# Editing a nanobody against a Bacillales DUF4183 protein

The starting design is a 117-residue nanobody that lies across several strands and neighbouring loops of its target, a DUF4183 domain-containing protein from Bacillales. All structures and binding changes here are computed, not measured in the lab.

Target: MPLSIININVNVTGSSTRFFNILATTLTVADGTTIPATAFLNDSGVAATTFPIVTNGYYNFYVNGVLQEGDSYTISASELTFNTVTGLISAGTPLVVEAVEFVTTT

Starting nanobody: EVQLVESGGGLVQPGGSLTLSCAASGFSGDIILMAWYRQAPGKKRELVAYIYSGGKTHYMKSVKGRFTISRDNAKNSVYLQMNSLRAEDTAVYYCAAFDRESFKLYWGQGTLVTVSS

Co-folded model of the target and the binder:
């Protein structure tokens, strides 16, 4: 009997969930400085309670539209943490956390 | 191209009122947030008020209760009603729009508000 191979169809769906914080006051940044997830608003202007945990994907972080280098921050469910960065972020500066998740289905 | 056009600035006496308007064009996606900033002579630019597309607002403490921000999402326009104006409100006022897709604030040219007797 000839062998046959079953076709496997793979679909990948990507999603981006974004969280916005326009700083009300100037933030002094040092290693370990945190911003809680609750300081961010979703696309509808509703306060976040947590950041989504990304299992198959990544996070991006933007300061005034400038993508930050991946080792300069850590995202957990409760907060954004700055790593090895020092300086000031002026009041009125927009911060964006973007959670990108990929879902594979068959 | 992205453009923000302010209008409504001028000279007004203390205690007076003024309405600033700003129309945004050239955005390909939704404008999540529109805002007014101001810069007084010799000072850094500061956020005055913002409004999300869903209507949530924020005001700096010194203007809360005197200024009202509103927006018309269909026209991509934002307004600042300024009442009970004081000399300390004298500044160039800048419209800003926060683009959902680029994560940048885009700026208008500014409109001068002078509060003087």
């Amino acid at each position: 009997m000839p062998l046959s191979i079953i076709n496997i169809n793979v679909n990948v769906t990507g999603s981006s969930t974004r969280f916005f914080n326009i700083l009300a006051t100037t933030l002094t940044v040092a290693d370990g400085t945190t911003i809680p997830a609750t300081a961010f608003l979703n696309d509808s202007g509703v306060a976040a309670t947590t950041f989504p945990i990304v299992t198959n994907g990544y996070y991006n972080f933007y300061v005034n539209g400038v993508l930050q280098e991946g080792d300069s921050y850590t995202i957990s469910a409760s907060e954004l943490t700055f790593n090895t960065v020092t300086g000031l972020i002026s009041a009125g500066t927009p911060l964006v956390v973007e959670a990108v998740e990929f879902v594979t289905t068959t | 191209e992205v453009q923000l056009v302010e209008s409504g600035g001028g000279l007004v006496q203390p205690g007076g009122s003024l309405t600033l308007s700003c129309a945004a064009s050239g955005f390909s996606g939704d404008i999540i947030l529109m805002a007014w900033y101001r810069q007084a002579p010799g000072k850094k630019r500061e956020l005055v008020a913002y409004i999300y597309s869903g209507g949530k607002t924020h005001y700096m403490k010194s203007v809360k209760g005197r200024f009202t921000i509103s927006r018309d999402n269909a026209k991509n326009s934002v307004y600042l009603q300024m009442n009970s104006l004081r000399a300390e409100d004298t500044a160039v006022y800048y419209c800003a729009a926060f683009d959902r897709e680029s994560f940048k604030l885009y700026w208008g040219q500014g409109t001068l508000v002078t509060v003087s007797s």

Numbering runs sequentially along each chain, without an antibody scheme. In CDR1, Ile32 and Leu33 rest on the target's Phe20 and Ile22, while Tyr52 in CDR2 meets a target loop at Leu41 and Gly45. Framework Tyr37 hydrogen-bonds to the backbone of target Gly92. In CDR3, Phe98, Phe103 and Leu105 cover a patch around target Pro94 and Val96, and Arg100 forms a salt bridge with target Asp43 while sitting near the target's like-charged Arg18.

Each round edits the baseline, meaning the best design so far.

## Round 1: Glu101Asp

This edit shortens an acidic CDR3 residue that has no steady contact with the target. The variant is predicted to be no different from the baseline in binding. Aspartate finds no partner either, which probably explains the indifference, and Glu101 stays.

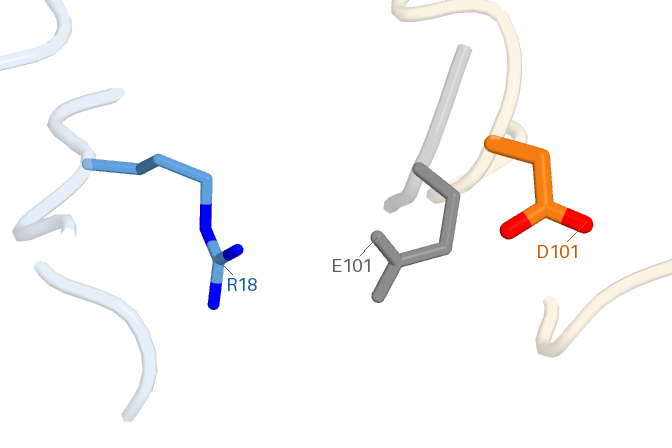
Glu101Asp, with the old side chain gray, the new one orange and the target's Arg18 blue. These views use one predicted model apiece and draw its polar contacts as dashes; the description keeps to bonds found in a majority of the models.

## Round 2: Tyr52Phe

Tyr52, which lies against target Leu41 and Gly45, loses its hydroxyl. In the modelled complex this is an affinity-enhancing change, and it is carried forward. Phenylalanine keeps both contacts and adds target Ser44, while binder Tyr50 settles onto target Ile22. A plain ring probably fits this loop more snugly, with no polar tip to accommodate.

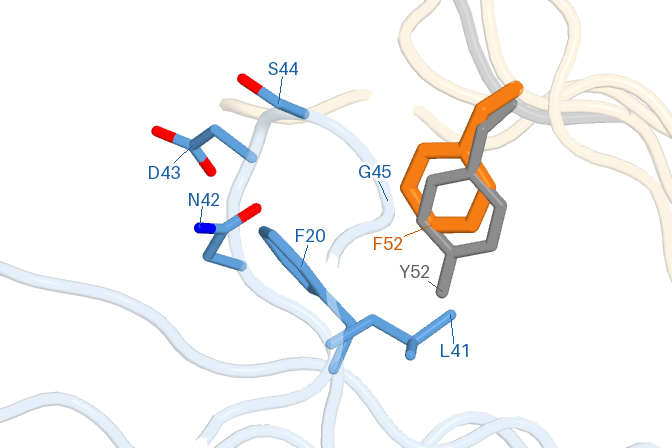
Tyr52Phe beside target Phe20 and the loop from Leu41 to Gly45.

## Round 3: Ser28Thr and Gly54Ser

Neither Ser28 in CDR1 nor Gly54 in CDR2 touches the target steadily. With both edits, the predicted bond with the target is stronger, and the pair joins the baseline. Ser54 meets target Ser44 and hydrogen-bonds to its backbone, and binder His58 reaches target Leu41. Thr28 makes no contact, so Ser54 is the likelier contributor, but the round does not separate them.

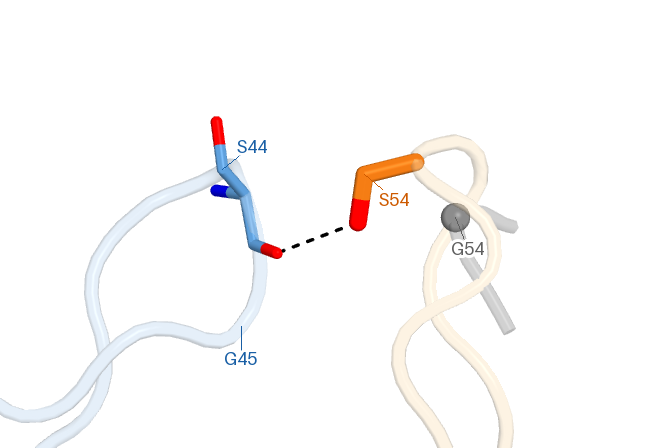
Gly54Ser with target Ser44 and Gly45.

## Round 4: Phe103Tyr

This edit adds a hydroxyl to Phe103, which touches target Arg18, Tyr62, Val96 and Glu98 and shares a backbone hydrogen bond with target Gly65. The variant is computed to be an equally effective binder and is not kept. Tyrosine retains all but the Glu98 contact. Elsewhere, binder Tyr37 moves its hydrogen bond to target Leu23, amid other gains and losses that may cancel.

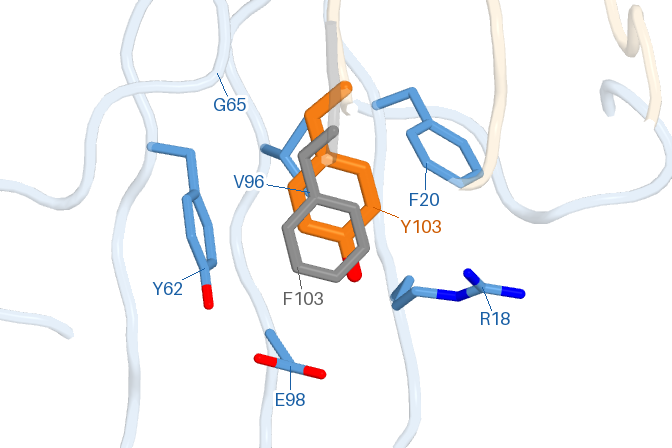
Phe103Tyr among target Arg18, Tyr62, Val96 and Glu98.

## Round 5: Phe103Leu

Leucine now replaces the same ring between target Arg18, Tyr62, Val96 and Glu98. Should the binder carry this edit, its affinity is expected to hold steady, so Phe103 remains. Leucine gives up target Val96 and the Gly65 hydrogen bond but keeps the other contacts. Hydrophobic bulk seems to suffice here, aromatic or not.

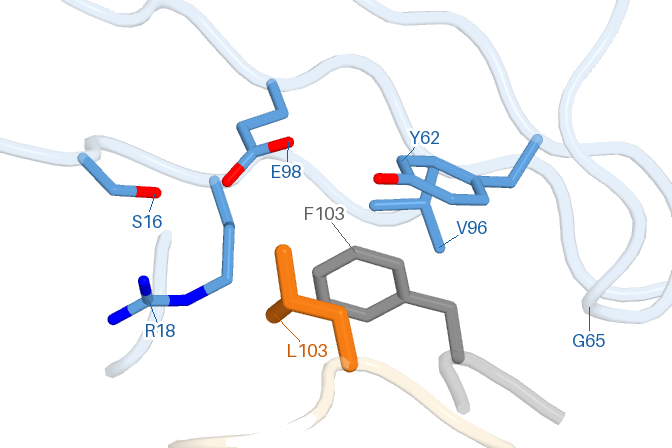
Phe103Leu among target Arg18, Tyr62, Val96 and Glu98.

## Round 6: Phe52Leu and Phe98Leu

Two binder rings become leucines: Phe52, on target Leu41 and Asp43 through Gly45, and Phe98, on target Phe20 and Val96. Predicted recognition of the target is poorer, and both edits are dropped. Leu52 reaches only target Gly45, Leu98 shifts to target Pro94, and binder Ser54 lets go of target Ser44. Leucine probably covers less surface than a ring, though either edit could be responsible.

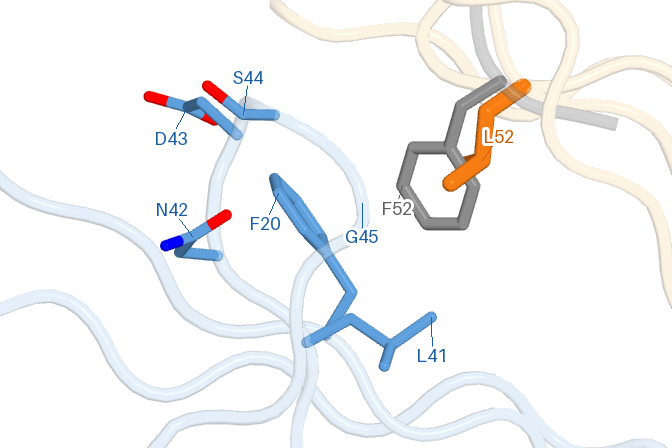
Phe52Leu beside target Phe20 and the loop from Leu41 to Gly45.

## Round 7: Ile32Arg and Ser54Gly

Ile32, against target Phe20 and Asp43, becomes arginine, while Ser54 loses the side chain that meets target Ser44. This variant is predicted to be a far weaker binder than the baseline and is discarded. It cannot be placed reliably on the target, so there are no contacts to interpret. A long, charged side chain may suit target Phe20 badly, and losing the serine may add to the cost.

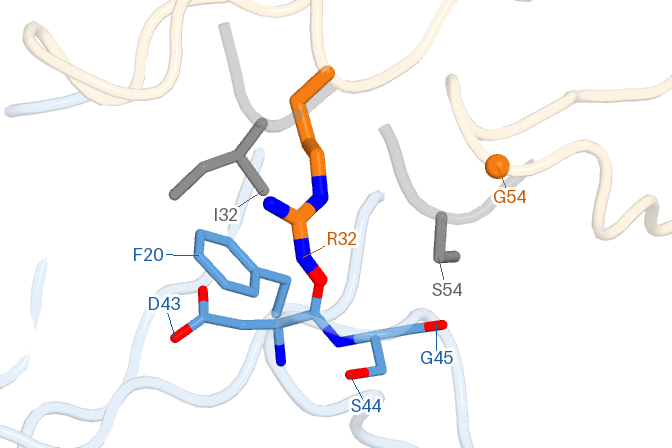
Ile32Arg and Ser54Gly with target Phe20, Asp43, Ser44 and Gly45.

## Round 8: Phe52Tyr

The hydroxyl returns to the ring lying along the target loop from Leu41 to Gly45. In the modelled complex this is an affinity-reducing change, so Phe52 stays. Tyrosine loses target Asp43 and Ser44, and packing by binder Leu47, Ser54 and His58 also falls away. As round 2 suggests, the hydroxyl seems to disturb how this whole region seats.

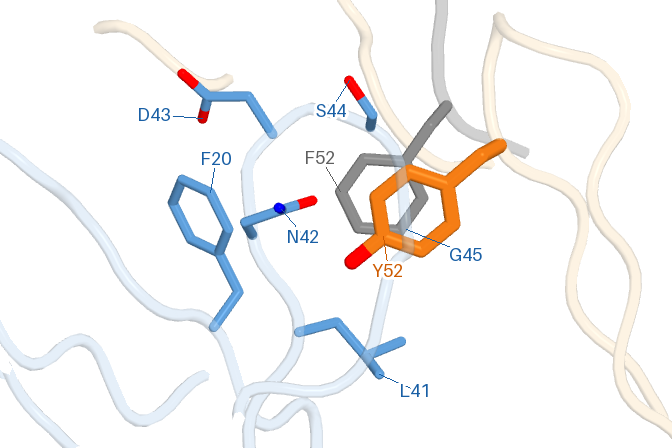
Phe52Tyr beside target Phe20 and the loop from Leu41 to Gly45.

## Round 9: Tyr50Val

Tyr50 in CDR2, which spans target Ile22 and Leu41, becomes a small, branched residue. The computed bond with the target is far weaker than in the baseline, and the edit is dropped. Valine makes no steady contact. It is hydrophobic, but apparently too short to reach either partner.

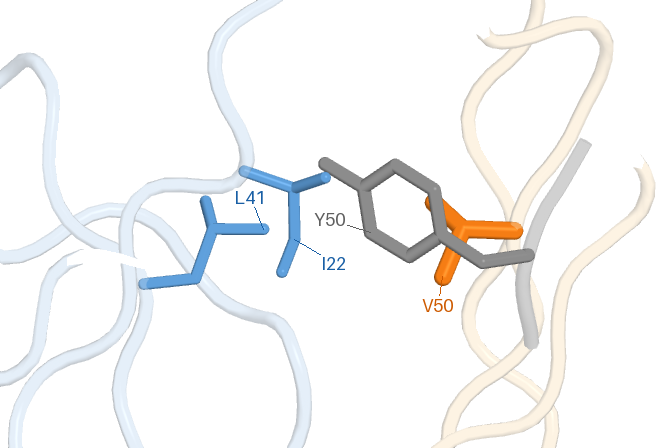
Tyr50Val with target Ile22 and Leu41.

## Round 10: Phe98Arg

Arginine replaces the CDR3 ring that rests on target Phe20 and Val96. The variant is predicted to be a far weaker binder and is set aside. No dependable binding pose emerges. The likely difficulty is burying a charge against nonpolar side chains, which cannot replace the water it gives up.

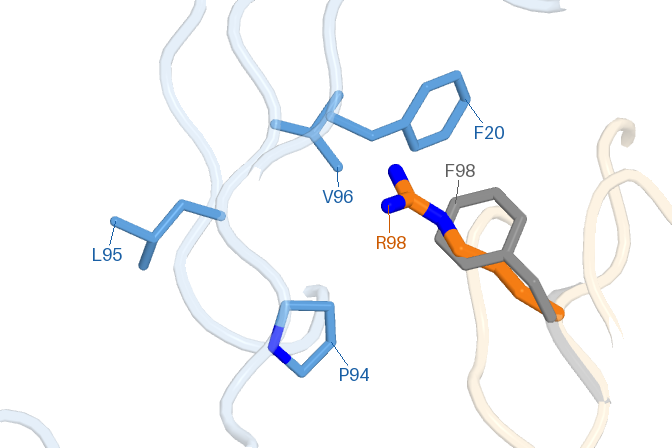
Phe98Arg laid onto the baseline pose, with target Phe20, Pro94, Leu95 and Val96.

## Round 11: Phe52Glu and Ser54His

Both edits face the target loop, where Phe52 covers Leu41 and Asp43 through Gly45, and Ser54 bonds to Ser44. Should the binder carry both, its affinity is expected to fall sharply, so neither is kept. The variant's placement is uncertain. Glutamate might repel target Asp43, and histidine might crowd the loop, but this round cannot tell the effects apart.

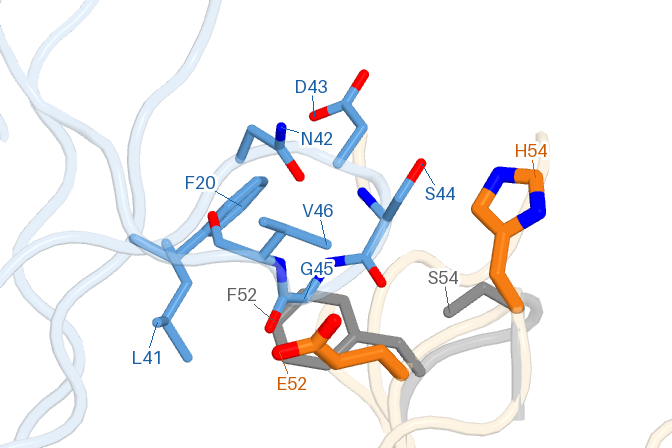
Phe52Glu and Ser54His laid onto the baseline pose, with target Phe20 and Leu41 through Val46.

## Round 12: Lys104Arg

Lys104 in CDR3, which leans on target Asn64, is exchanged for another long, positive residue. Predicted recognition of the target is unchanged, and the baseline stands. Arginine touches the same asparagine, so the two side chains appear interchangeable here.

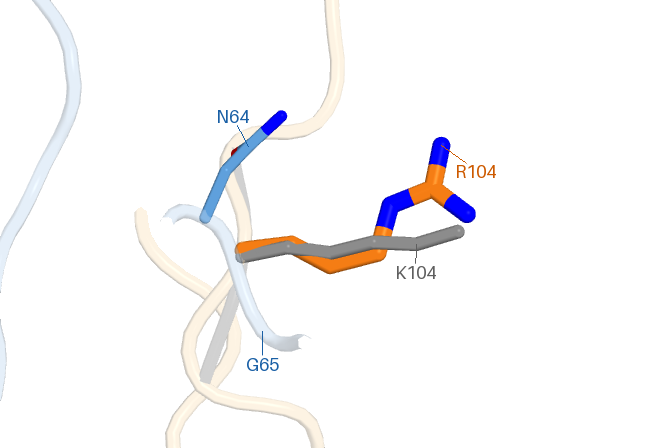
Lys104Arg with target Asn64 and Gly65.

## Round 13: Phe103Glu

An acid replaces the ring among target Arg18, Tyr62, Val96 and Glu98. This variant is modelled as a weaker binder than the baseline and is dropped. The ring's contacts vanish, and the new carboxylate lies near target Glu98. Since tyrosine and leucine are tolerated, lost hydrophobic packing and charge repulsion are the likely causes.

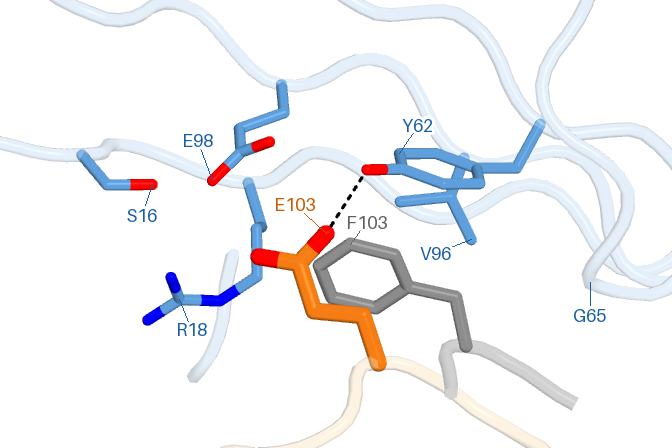
Phe103Glu among target Arg18, Tyr62, Val96 and Glu98.

## Round 14: Ile32His and Lys56Ser

Ile32 touches target Phe20 and Asp43, and Lys56 in CDR2 touches target Gly45. Changing them to histidine and serine is affinity-reducing in the modelled complex, and the pair is not kept. Both positions retain their partners, and Ser56 even adds a hydrogen bond to the Gly45 backbone, while binder Lys104 leaves target Asn64. These contacts do not readily explain the decline or assign it to either edit.

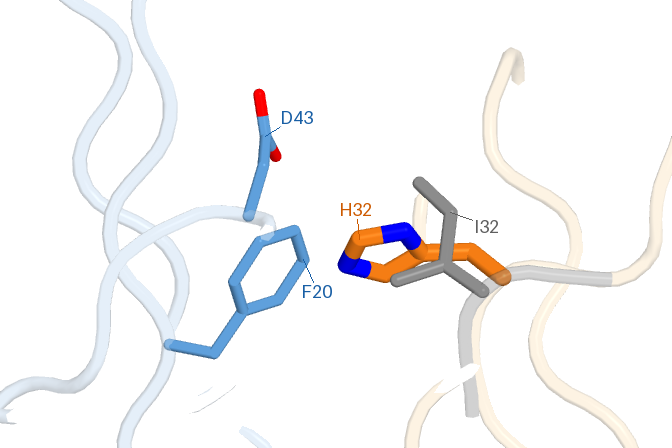
Ile32His with target Phe20 and Asp43.

## Round 15: Ser54Gly and Ser102Thr

Ser54, bonded to target Ser44, reverts to glycine, and Ser102, which only grazes target Gly65, gains a methyl group. Predicted binding is weaker than in the baseline, so both serines stay. Gly54 has no steady contact, Thr102 remains peripheral, and binder Lys104 again leaves target Asn64. The lost hydrogen bond is a plausible cause, consistent with round 3, though neither round isolates it.

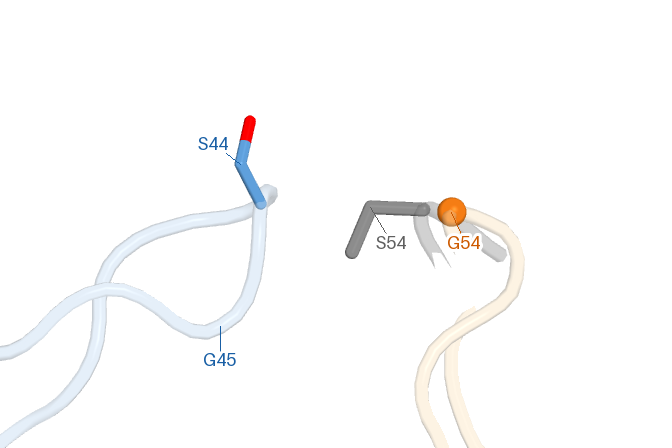
Ser54Gly with target Ser44 and Gly45.

## Round 16: Lys104Ala

The lysine resting on target Asn64 is cut back to a methyl group. This variant is predicted to be a far stronger binder and becomes the baseline. Ala104 merely brushes target Gly65, while binder Ile32 gains target Arg18 and binder Phe98 loses target Val96. Those shifts hardly explain so large a gain. Since arginine behaves like lysine, removing length or positive charge may let CDR3 settle more comfortably.

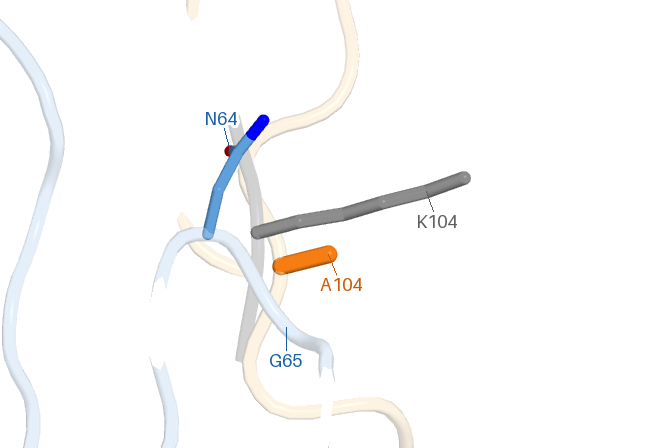
Lys104Ala with target Asn64 and Gly65.

## Round 17: Tyr50Phe

Tyr50, which touches target Ile22 in this baseline, loses its hydroxyl. With this edit, affinity is expected to hold steady, and tyrosine is retained. Phenylalanine contacts both Ile22 and Leu41 on the target. Set beside the valine result, this suggests that the ring matters and the hydroxyl is dispensable.

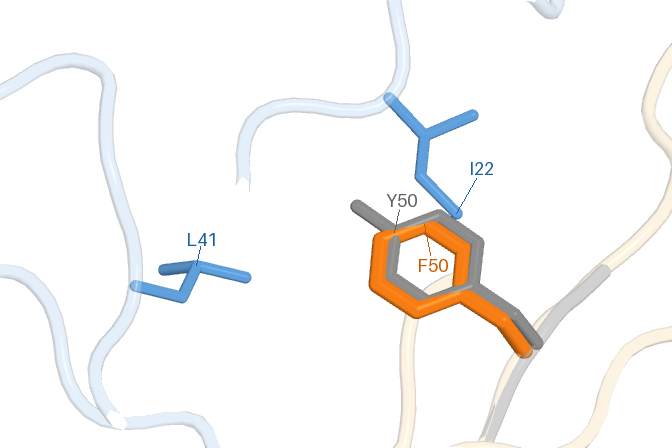
Tyr50Phe with target Ile22 and Leu41.

## Round 18: Phe52Glu

Glutamate alone replaces Phe52, which now touches target Phe20 as well as Leu41 and Asp43 through Gly45. Predicted recognition is far poorer, and the edit is rejected. There is no trustworthy pose, but the edit probably sacrifices broad packing while bringing an acid near target Asp43. It is enough for a large loss without the histidine of round 11.

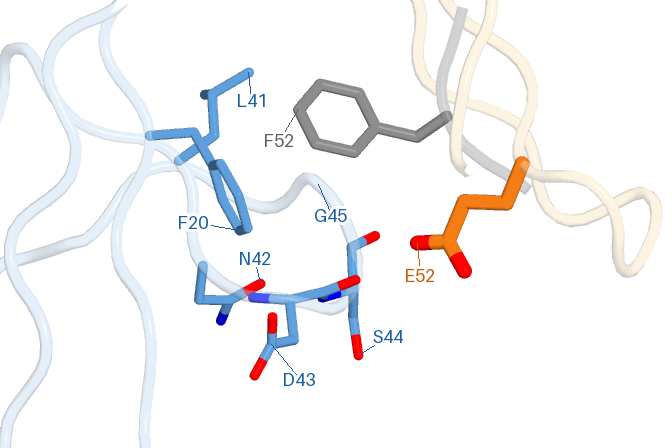
Phe52Glu beside target Phe20 and the loop from Leu41 to Gly45.

## The resulting design

The best design is the round 16 variant, carrying Ser28Thr, Tyr52Phe, Gly54Ser and Lys104Ala. It is predicted to bind far better than the start, with a confidently modelled interface.

Final nanobody: EVQLVESGGGLVQPGGSLTLSCAASGFTGDIILMAWYRQAPGKKRELVAYIFSSGKTHYMKSVKGRFTISRDNAKNSVYLQMNSLRAEDTAVYYCAAFDRESFALYWGQGTLVTVSS

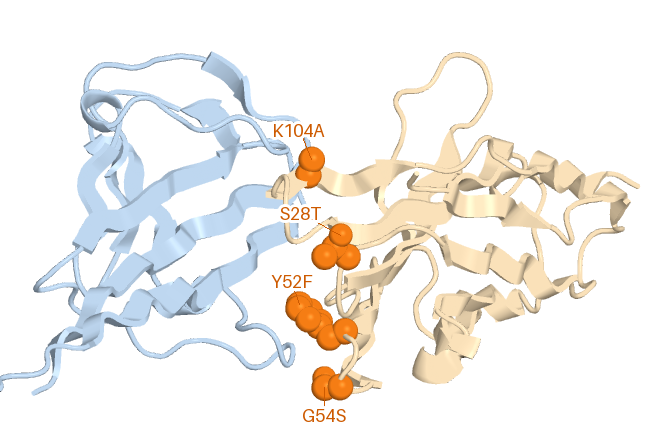
The final complex, with the target pale blue, the binder pale orange and side chains that differ from the start as orange spheres.

## What this target wants

The predictions favor hydrophobic cover over the target's Phe20, Ile22 and Leu41. On the binder, that means phenylalanine at 52 and an aromatic ring at 50, supported by Ile32 and Phe98, although the evidence for Ile32 comes only from paired edits. Position 103, by target Tyr62 and Val96, accepts phenylalanine, tyrosine or leucine. Binder Leu33, Tyr37 and Leu105 also make contacts, but their preferences are untested.

Small residues are favored at two binder positions: serine at 54, probably for its hydrogen bond to the backbone of target Ser44, and alanine at 104 over lysine or arginine.

The predictions argue against glutamate at binder positions 52 or 103, arginine at 98, valine at 50 and a ring hydroxyl at 52. In general, they favor keeping charge off the nonpolar contacts and keeping those side chains large enough to reach the target.